Scientist: The target is 4a-hydroxytetrahydrobiopterin dehydratase from Planctomycetota, possibly just one domain of it, and the binder is a 63-residue minibinder.
Target sequence: MTERKRCKPCEGGVPKLTPAEAVEQGKETPLWEIDDESLAITRTFKCNRFTDAVELINKIAEIAEDQGHHPDLHLTGYRNLKVLLTTHAISGLSENDFIVAGDIDRVCGS
Starting design: MSEEERELEEEFREMLRYARKVVVTVIKTGEEFEFGEEEVEELARLILRLLESGNFELTIYMG

The predicted pose of the binder on its target:
Amino acid sequence: MTERKRCKPCEGGVPKLTPAEAVEQGKETPLWEIDDESLAITRTFKCNRFTDAVELINKIAEIAEDQGHHPDLHLTGYRNLKVLLTTHAISGLSENDFIVAGDIDRVCGS
Amino acid sequence: MSEEERELEEEFREMLRYARKVVVTVIKTGEEFEFGEEEVEELARLILRLLESGNFELTIYMG
Repeated sequence: MTERKRCKPCEGGVPKLTPAEAVEQGKETPLWEIDDESLAITRTFKCNRFTDAVELINKIAEIAEDQGHHPDLHLTGYRNLKVLLTTHAISGLSENDFIVAGDIDRVCGS
Repeated sequence: MSEEERELEEEFREMLRYARKVVVTVIKTGEEFEFGEEEVEELARLILRLLESGNFELTIYMG
């Protein structure tokens, strides 16, 4: 388990992570899938009930507000929550995406 | 109003304090219904009707 890190503002002009850098960062969050172009990471949570998925969304929202970095959230099949992290300002991955992914993993205990 | 509906309203109210909006997509028709903090009761009622079939997706816009 890694120490909790703090997201930093990602201003325009900062380069996105390269595929190799994304893989290295992803070692800390192995349950998250890096997409084929290394522009986003995703994890899908299969909750027990719909209300459990909604509670998870609210925990993720609290993390996102605290870190100032927000994932995209999609609930399908009433209990399958897909969480997608990307840094829109640079159209790709930043360290922030992996920081938030780590925080989410710690809240879920998985 | 059922206990389940009341609990769901509370969860959506909390969600919409953080999220900018929630969109419910009805899968079979593609219809989208957008909800903000002031429409939490309507959101909860719609979801409870759709839970039986599971014929919906939620998209949560936070920032």
Where on the target does the binder sit?

Colleague: It covers a helical stretch from Phe50 to Glu65, the strand from Leu73 to Thr76, and nearby loop residues His70, Pro71, Gly77 and Tyr78. The surface is largely greasy, with Phe50, Val54, Ile57, Ala61, Leu73 and Leu75, but acidic Glu55, Glu62 and Glu65 lie among them. The binder brings its first helix and last strand, plus a few second-helix residues near the target's Phe50. Everything here is computed, not measured: the structures are models, and each change in binding is read from how a structure prediction model scores that variant's interface.

Scientist: The first design has two substitutions in the binder's first helix, alanine in place of Glu14 and aspartate in place of Tyr18. How does it do?

Colleague: Predicted binding is far weaker, so the starting design stays the baseline. There, the binder's Glu14 rests against the target's Asn58, and Tyr18 against Ala61 and Glu65. The variant has no reliable predicted placement, so its new contacts can't be read. Aspartate probably suits a spot beside the target's Glu65 poorly, since both are negative, but the two changes can't be separated.

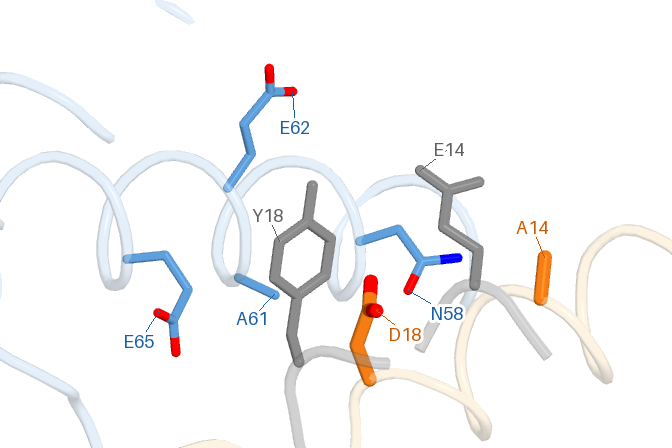
Aspartate in place of Tyr18 and alanine in place of Glu14, laid onto the earlier pose, with old side chains gray, new ones orange, and the target's Asn58, Ala61, Glu62 and Glu65 blue. These views use one predicted model apiece and draw its polar contacts as dashes; the text counts only contacts that most of the models share.

Scientist: Next, two substitutions in the last strand: aspartate in place of Glu57 and leucine in place of Met62.

Colleague: This one comes out ahead in the prediction and becomes the baseline. Asp57 keeps its contact with the target's Thr76 and adds a hydrogen bond to the backbone of Gly77. Leu62 still touches Ala61, His70 and Leu73, and now Pro71 too. The added contacts may help, though the pose also shifts and neither change is tested alone.

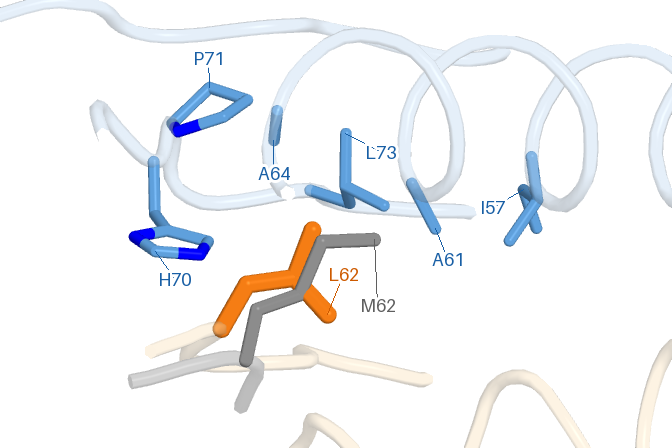
Leucine in place of Met62, near the target's Ile57, Ala61, Ala64, His70, Pro71 and Leu73.

Scientist: What about tryptophan in place of Glu52, in the second helix, with threonine in place of Leu62?

Colleague: Predicted affinity decreases by a large margin, and the baseline stands. In it, Glu52 lies against the target's Phe50, and Leu62 covers Ala61, His70, Pro71 and Leu73. The model finds no dependable pose for the variant. Threonine is smaller and more polar than leucine, a likely handicap on that greasy patch, but tryptophan may share the blame.

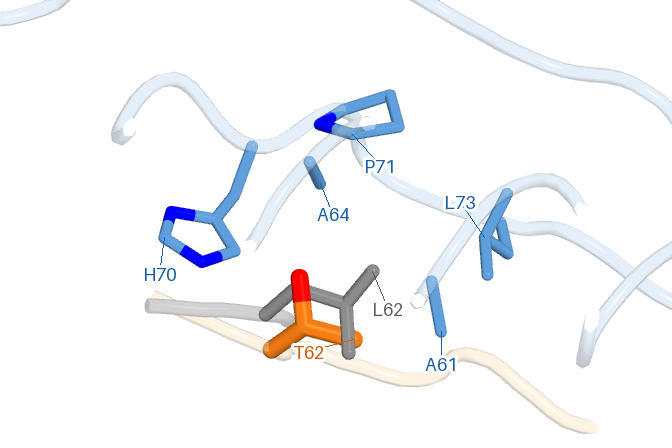
Threonine in place of Leu62, near the target's Ala61, Ala64, His70, Pro71 and Leu73.

Scientist: Then phenylalanine in place of Ile60, in the middle of the last strand?

Colleague: Far weaker predicted binding, so it isn't kept. Phe60 holds the backbone pairing with the target's Leu73 and even reaches Leu75. Elsewhere, though, the binder's Leu8 loses Val54 and Glu55, and Met15 loses Ala61. Perhaps the larger ring crowds its surroundings.

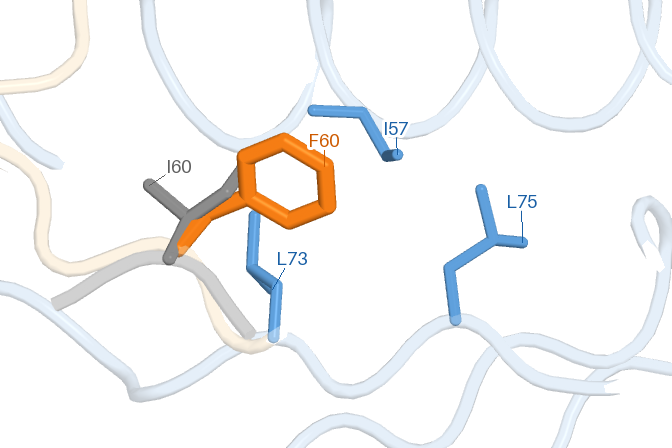
Phenylalanine in place of Ile60, near the target's Ile57, Leu73 and Leu75.

Scientist: How does asparagine in place of Tyr18 fare?

Colleague: It comes out behind in the prediction, and the baseline is unchanged. Tyr18 lies along the target's Glu65; Asn18 touches Ala61 instead. Asparagine is smaller and lacks the aromatic ring, so it probably covers less of the helix.

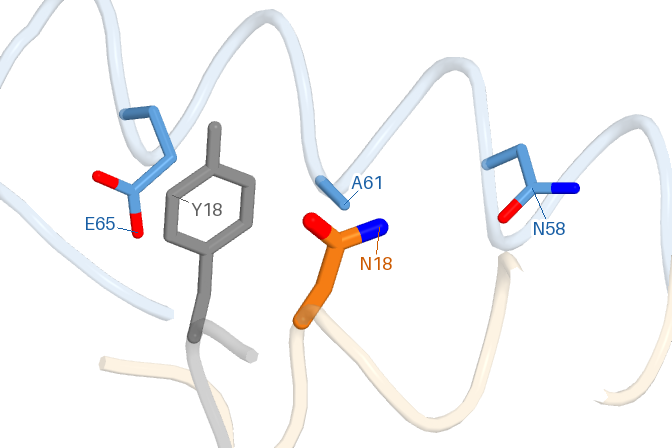
Asparagine in place of Tyr18, near the target's Asn58, Ala61 and Glu65.

Scientist: Another pair: aspartate in place of Ile27, in a loop, and methionine in place of Leu62.

Colleague: Predicted binding is weaker, and the baseline holds. Position 27 has no steady contact with the target before or after. Met62 keeps Ala61, His70 and Leu73 but loses Pro71. That lost contact may matter, but the pose shifts as well and the loop change can't be ruled out.

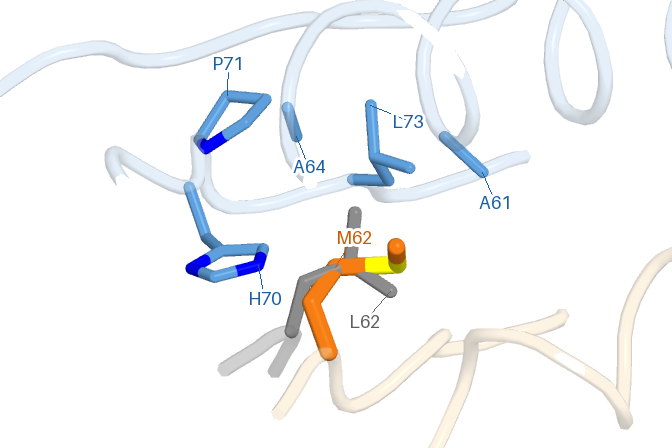
Methionine in place of Leu62, near the target's Ala61, Ala64, His70, Pro71 and Leu73.

Scientist: And tryptophan in place of Leu48, in the second helix?

Colleague: Predicted affinity decreases, so Leu48 stays. It touches the target's Phe50 and Val54, whereas Trp48 has no steady contact and the pose shifts. Tryptophan is much bulkier, and may simply not fit where leucine does.

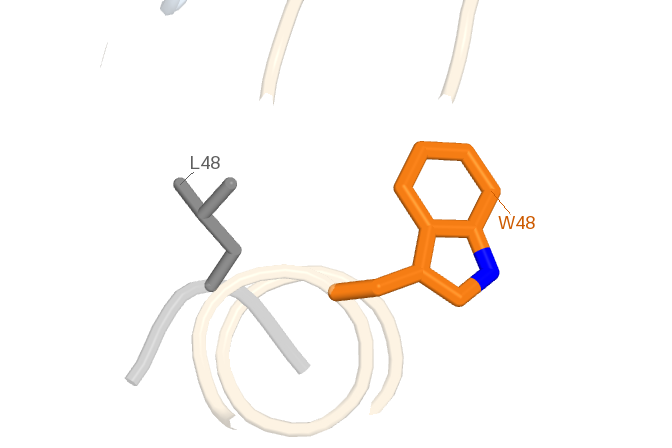
Tryptophan in place of Leu48, with the old binder laid onto the new pose and no target residue close enough to be drawn.

Scientist: What happens with valine in place of Leu48, together with isoleucine in place of Leu62?

Colleague: The pair falls far behind in the prediction and is dropped. Val48 loses both Phe50 and Val54 on the target, perhaps because it is shorter than leucine. Ile62 keeps all four of Leu62's contacts, so the contact list shows no fault there, though that doesn't clear it.

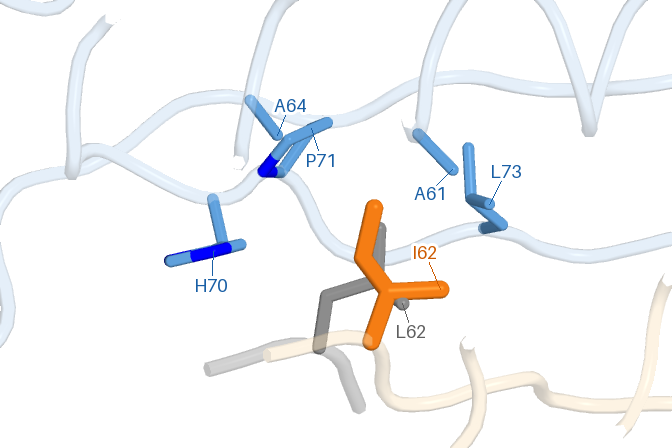
Isoleucine in place of Leu62, near the target's Ala61, Ala64, His70, Pro71 and Leu73.

Scientist: Now phenylalanine in place of Glu52 and valine in place of Asp57.

Colleague: Predicted binding is about the same, and the baseline remains. Phe52 loses the contact with the target's Phe50. Val57 still touches Thr76 but, with no polar group in its side chain, gives up the hydrogen bond to Gly77's backbone. The pose shifts too, so any offsetting effects can't be untangled.

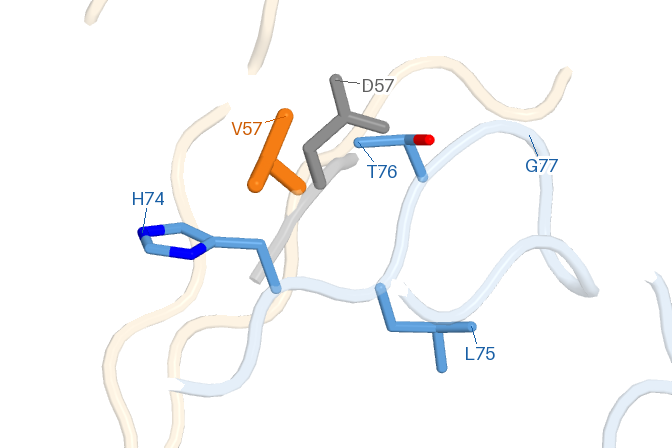
Valine in place of Asp57, near the target's His74, Leu75, Thr76 and Gly77.

Scientist: Is tyrosine in place of Phe12, in the first helix, any different?

Colleague: Very: predicted binding is far weaker, and Phe12 is retained. Yet Tyr12 keeps the target's Val54 and adds Phe50, so its own contacts don't explain the drop. One possibility is that the added hydroxyl, being polar, is poorly placed among greasy neighbors.

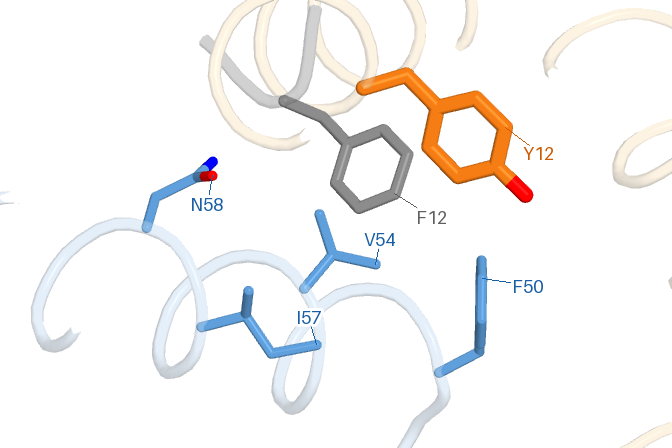
Tyrosine in place of Phe12, near the target's Phe50, Val54, Ile57 and Asn58.

Scientist: Next, lysine in place of Gly54, in the loop before the last strand.

Colleague: Predicted binding is stronger, and this design is the new baseline. Gly54 makes only marginal contact with the target's Tyr78, while Lys54 lies firmly against it, likely because glycine has no side chain to offer. The pose shifts as well: Leu8 gives up Thr51, Val54 and Glu55, and the binder's Glu11 now touches Val54 and sits near Glu55, negative beside negative.

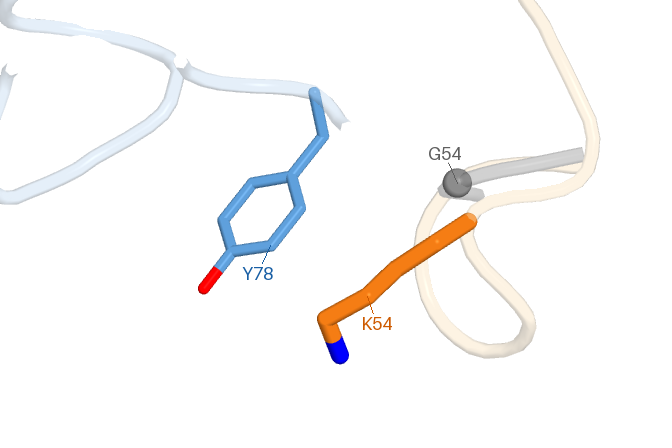
Lysine in place of Gly54, near the target's Tyr78.

Scientist: And valine in place of Phe56, at the start of the last strand?

Colleague: It lands far behind the baseline in the prediction and goes no further. Phe56 touches both Phe50 and Tyr78 on the target; Val56 holds neither steadily. Valine is smaller and has no ring, which probably leaves those two aromatics less covered.

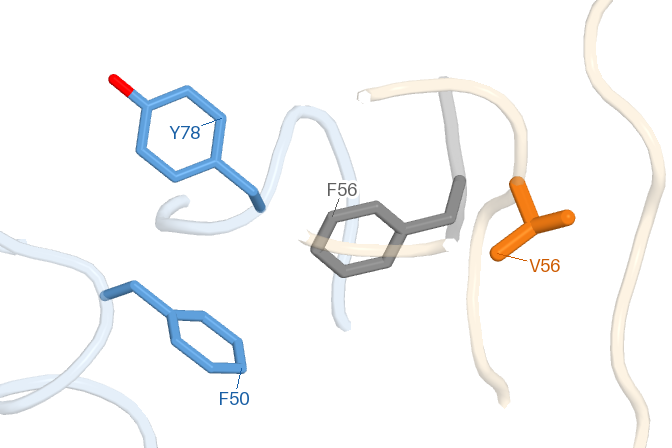
Valine in place of Phe56, near the target's Phe50 and Tyr78.

Scientist: What does leucine in place of Glu11 do in the first helix?

Colleague: Predicted affinity increases, and leucine is carried forward. Leu11 keeps Val54 and the hydrogen bond from its backbone to the target's Asn58, and adds Thr51. It also removes a negative charge from beside Glu55, a plausible reason for the gain, although the binder's Glu7 now comes close to Glu55 instead.

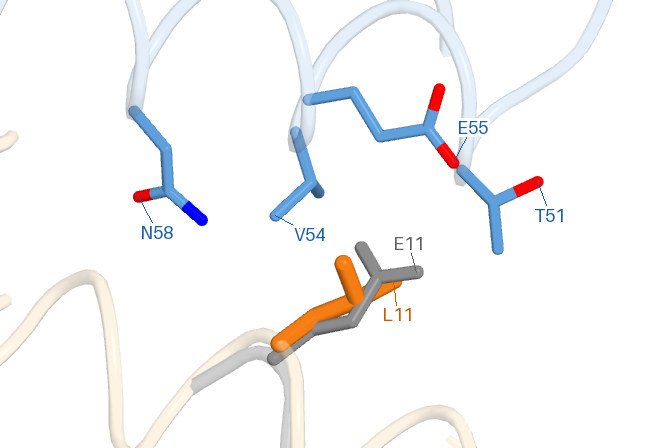
Leucine in place of Glu11, near the target's Thr51, Val54, Glu55 and Asn58.

Scientist: How about histidine in place of Glu14?

Colleague: There is essentially no change in predicted binding, so Glu14 stays. His14 still touches the target's Asn58 and gains a hydrogen bond to Glu62. That extra bond doesn't translate into a predicted gain, and the contacts don't say why.

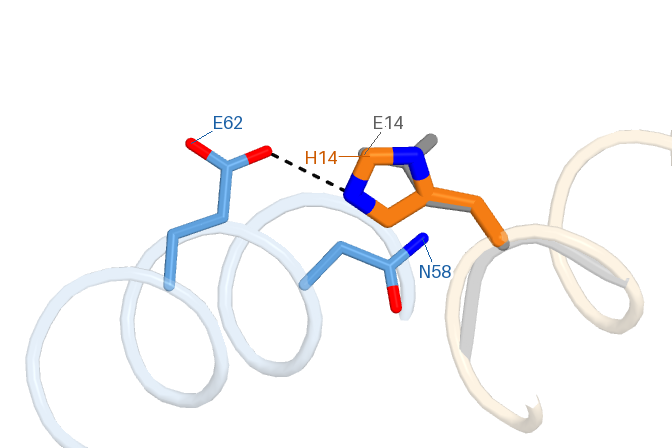
Histidine in place of Glu14, near the target's Asn58 and Glu62.

Scientist: Then methionine in place of Phe56?

Colleague: Predicted binding is much weaker, leaving the baseline as it was. Met56 has no steady contact with the target, so Phe50 and Tyr78 both lose this partner. Methionine is long and greasy but not aromatic, which suggests that the ring matters here.

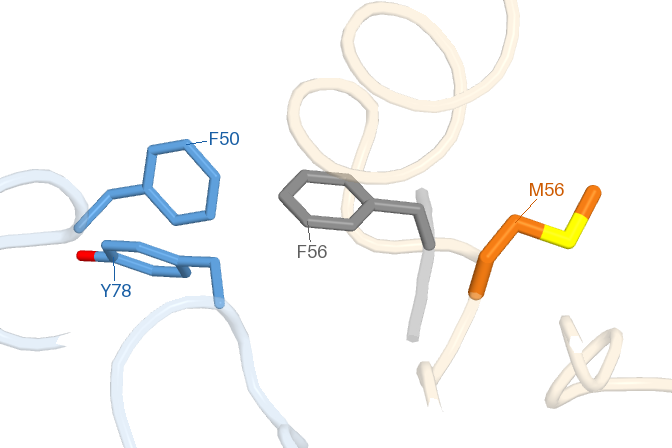
Methionine in place of Phe56, near the target's Phe50 and Tyr78.

Scientist: And arginine in place of Lys54?

Colleague: It is level with the baseline in the prediction, and Lys54 is kept. Arg54 still lies against the target's Tyr78 and adds a hydrogen bond to it, while the binder's Thr59 loses His74. Those two changes may roughly cancel.

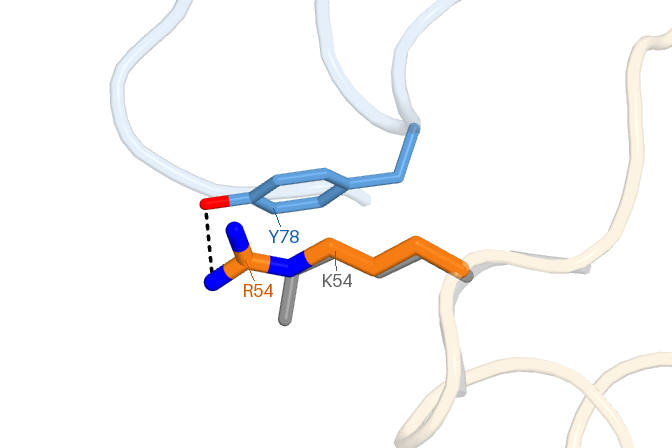
Arginine in place of Lys54, near the target's Tyr78.

Scientist: So which design finishes as the overall best?

Colleague: The one carrying Leu11, Lys54, Asp57 and Leu62, whose predicted binding is far stronger than the starting design's.
Final design: MSEEERELEELFREMLRYARKVVVTVIKTGEEFEFGEEEVEELARLILRLLESKNFDLTIYLG

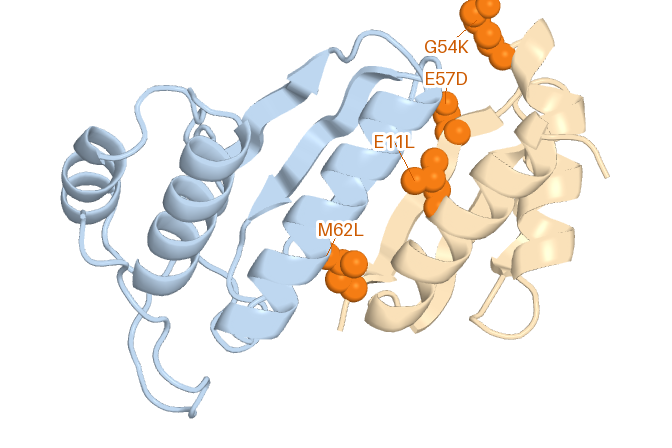
The whole final complex, target pale blue and binder pale orange, with the side chains that differ from the start shown as orange spheres.

Scientist: What does this target want from a binder?

Colleague: The predictions favor a greasy, well-fitted face. Phe56 against the target's Phe50 and Tyr78 looks hardest to replace, since valine and methionine both cost a lot. Phe12 is favored over tyrosine, and Ile60 over phenylalanine, so neither an extra hydroxyl nor extra bulk is safe there. Leucine suits position 48; tryptophan alone does worse, and valine fails in a pair.

At position 11, near Glu55, leucine is favored over glutamate. Tyrosine is favored at 18, where asparagine is weaker and aspartate fails alongside another change. At 54, a long, positively charged side chain reaches Tyr78, and lysine and arginine do about equally well. Position 14 tolerates glutamate or histidine.

Leu62 is the best choice seen against Ala61, His70, Pro71 and Leu73, but it was always changed together with another residue, so its share is uncertain. The same goes for Asp57. What to avoid, on these predictions, is small or polar replacements on the greasy patch, bulk where the fit is already close, and negative charge beside the target's glutamates.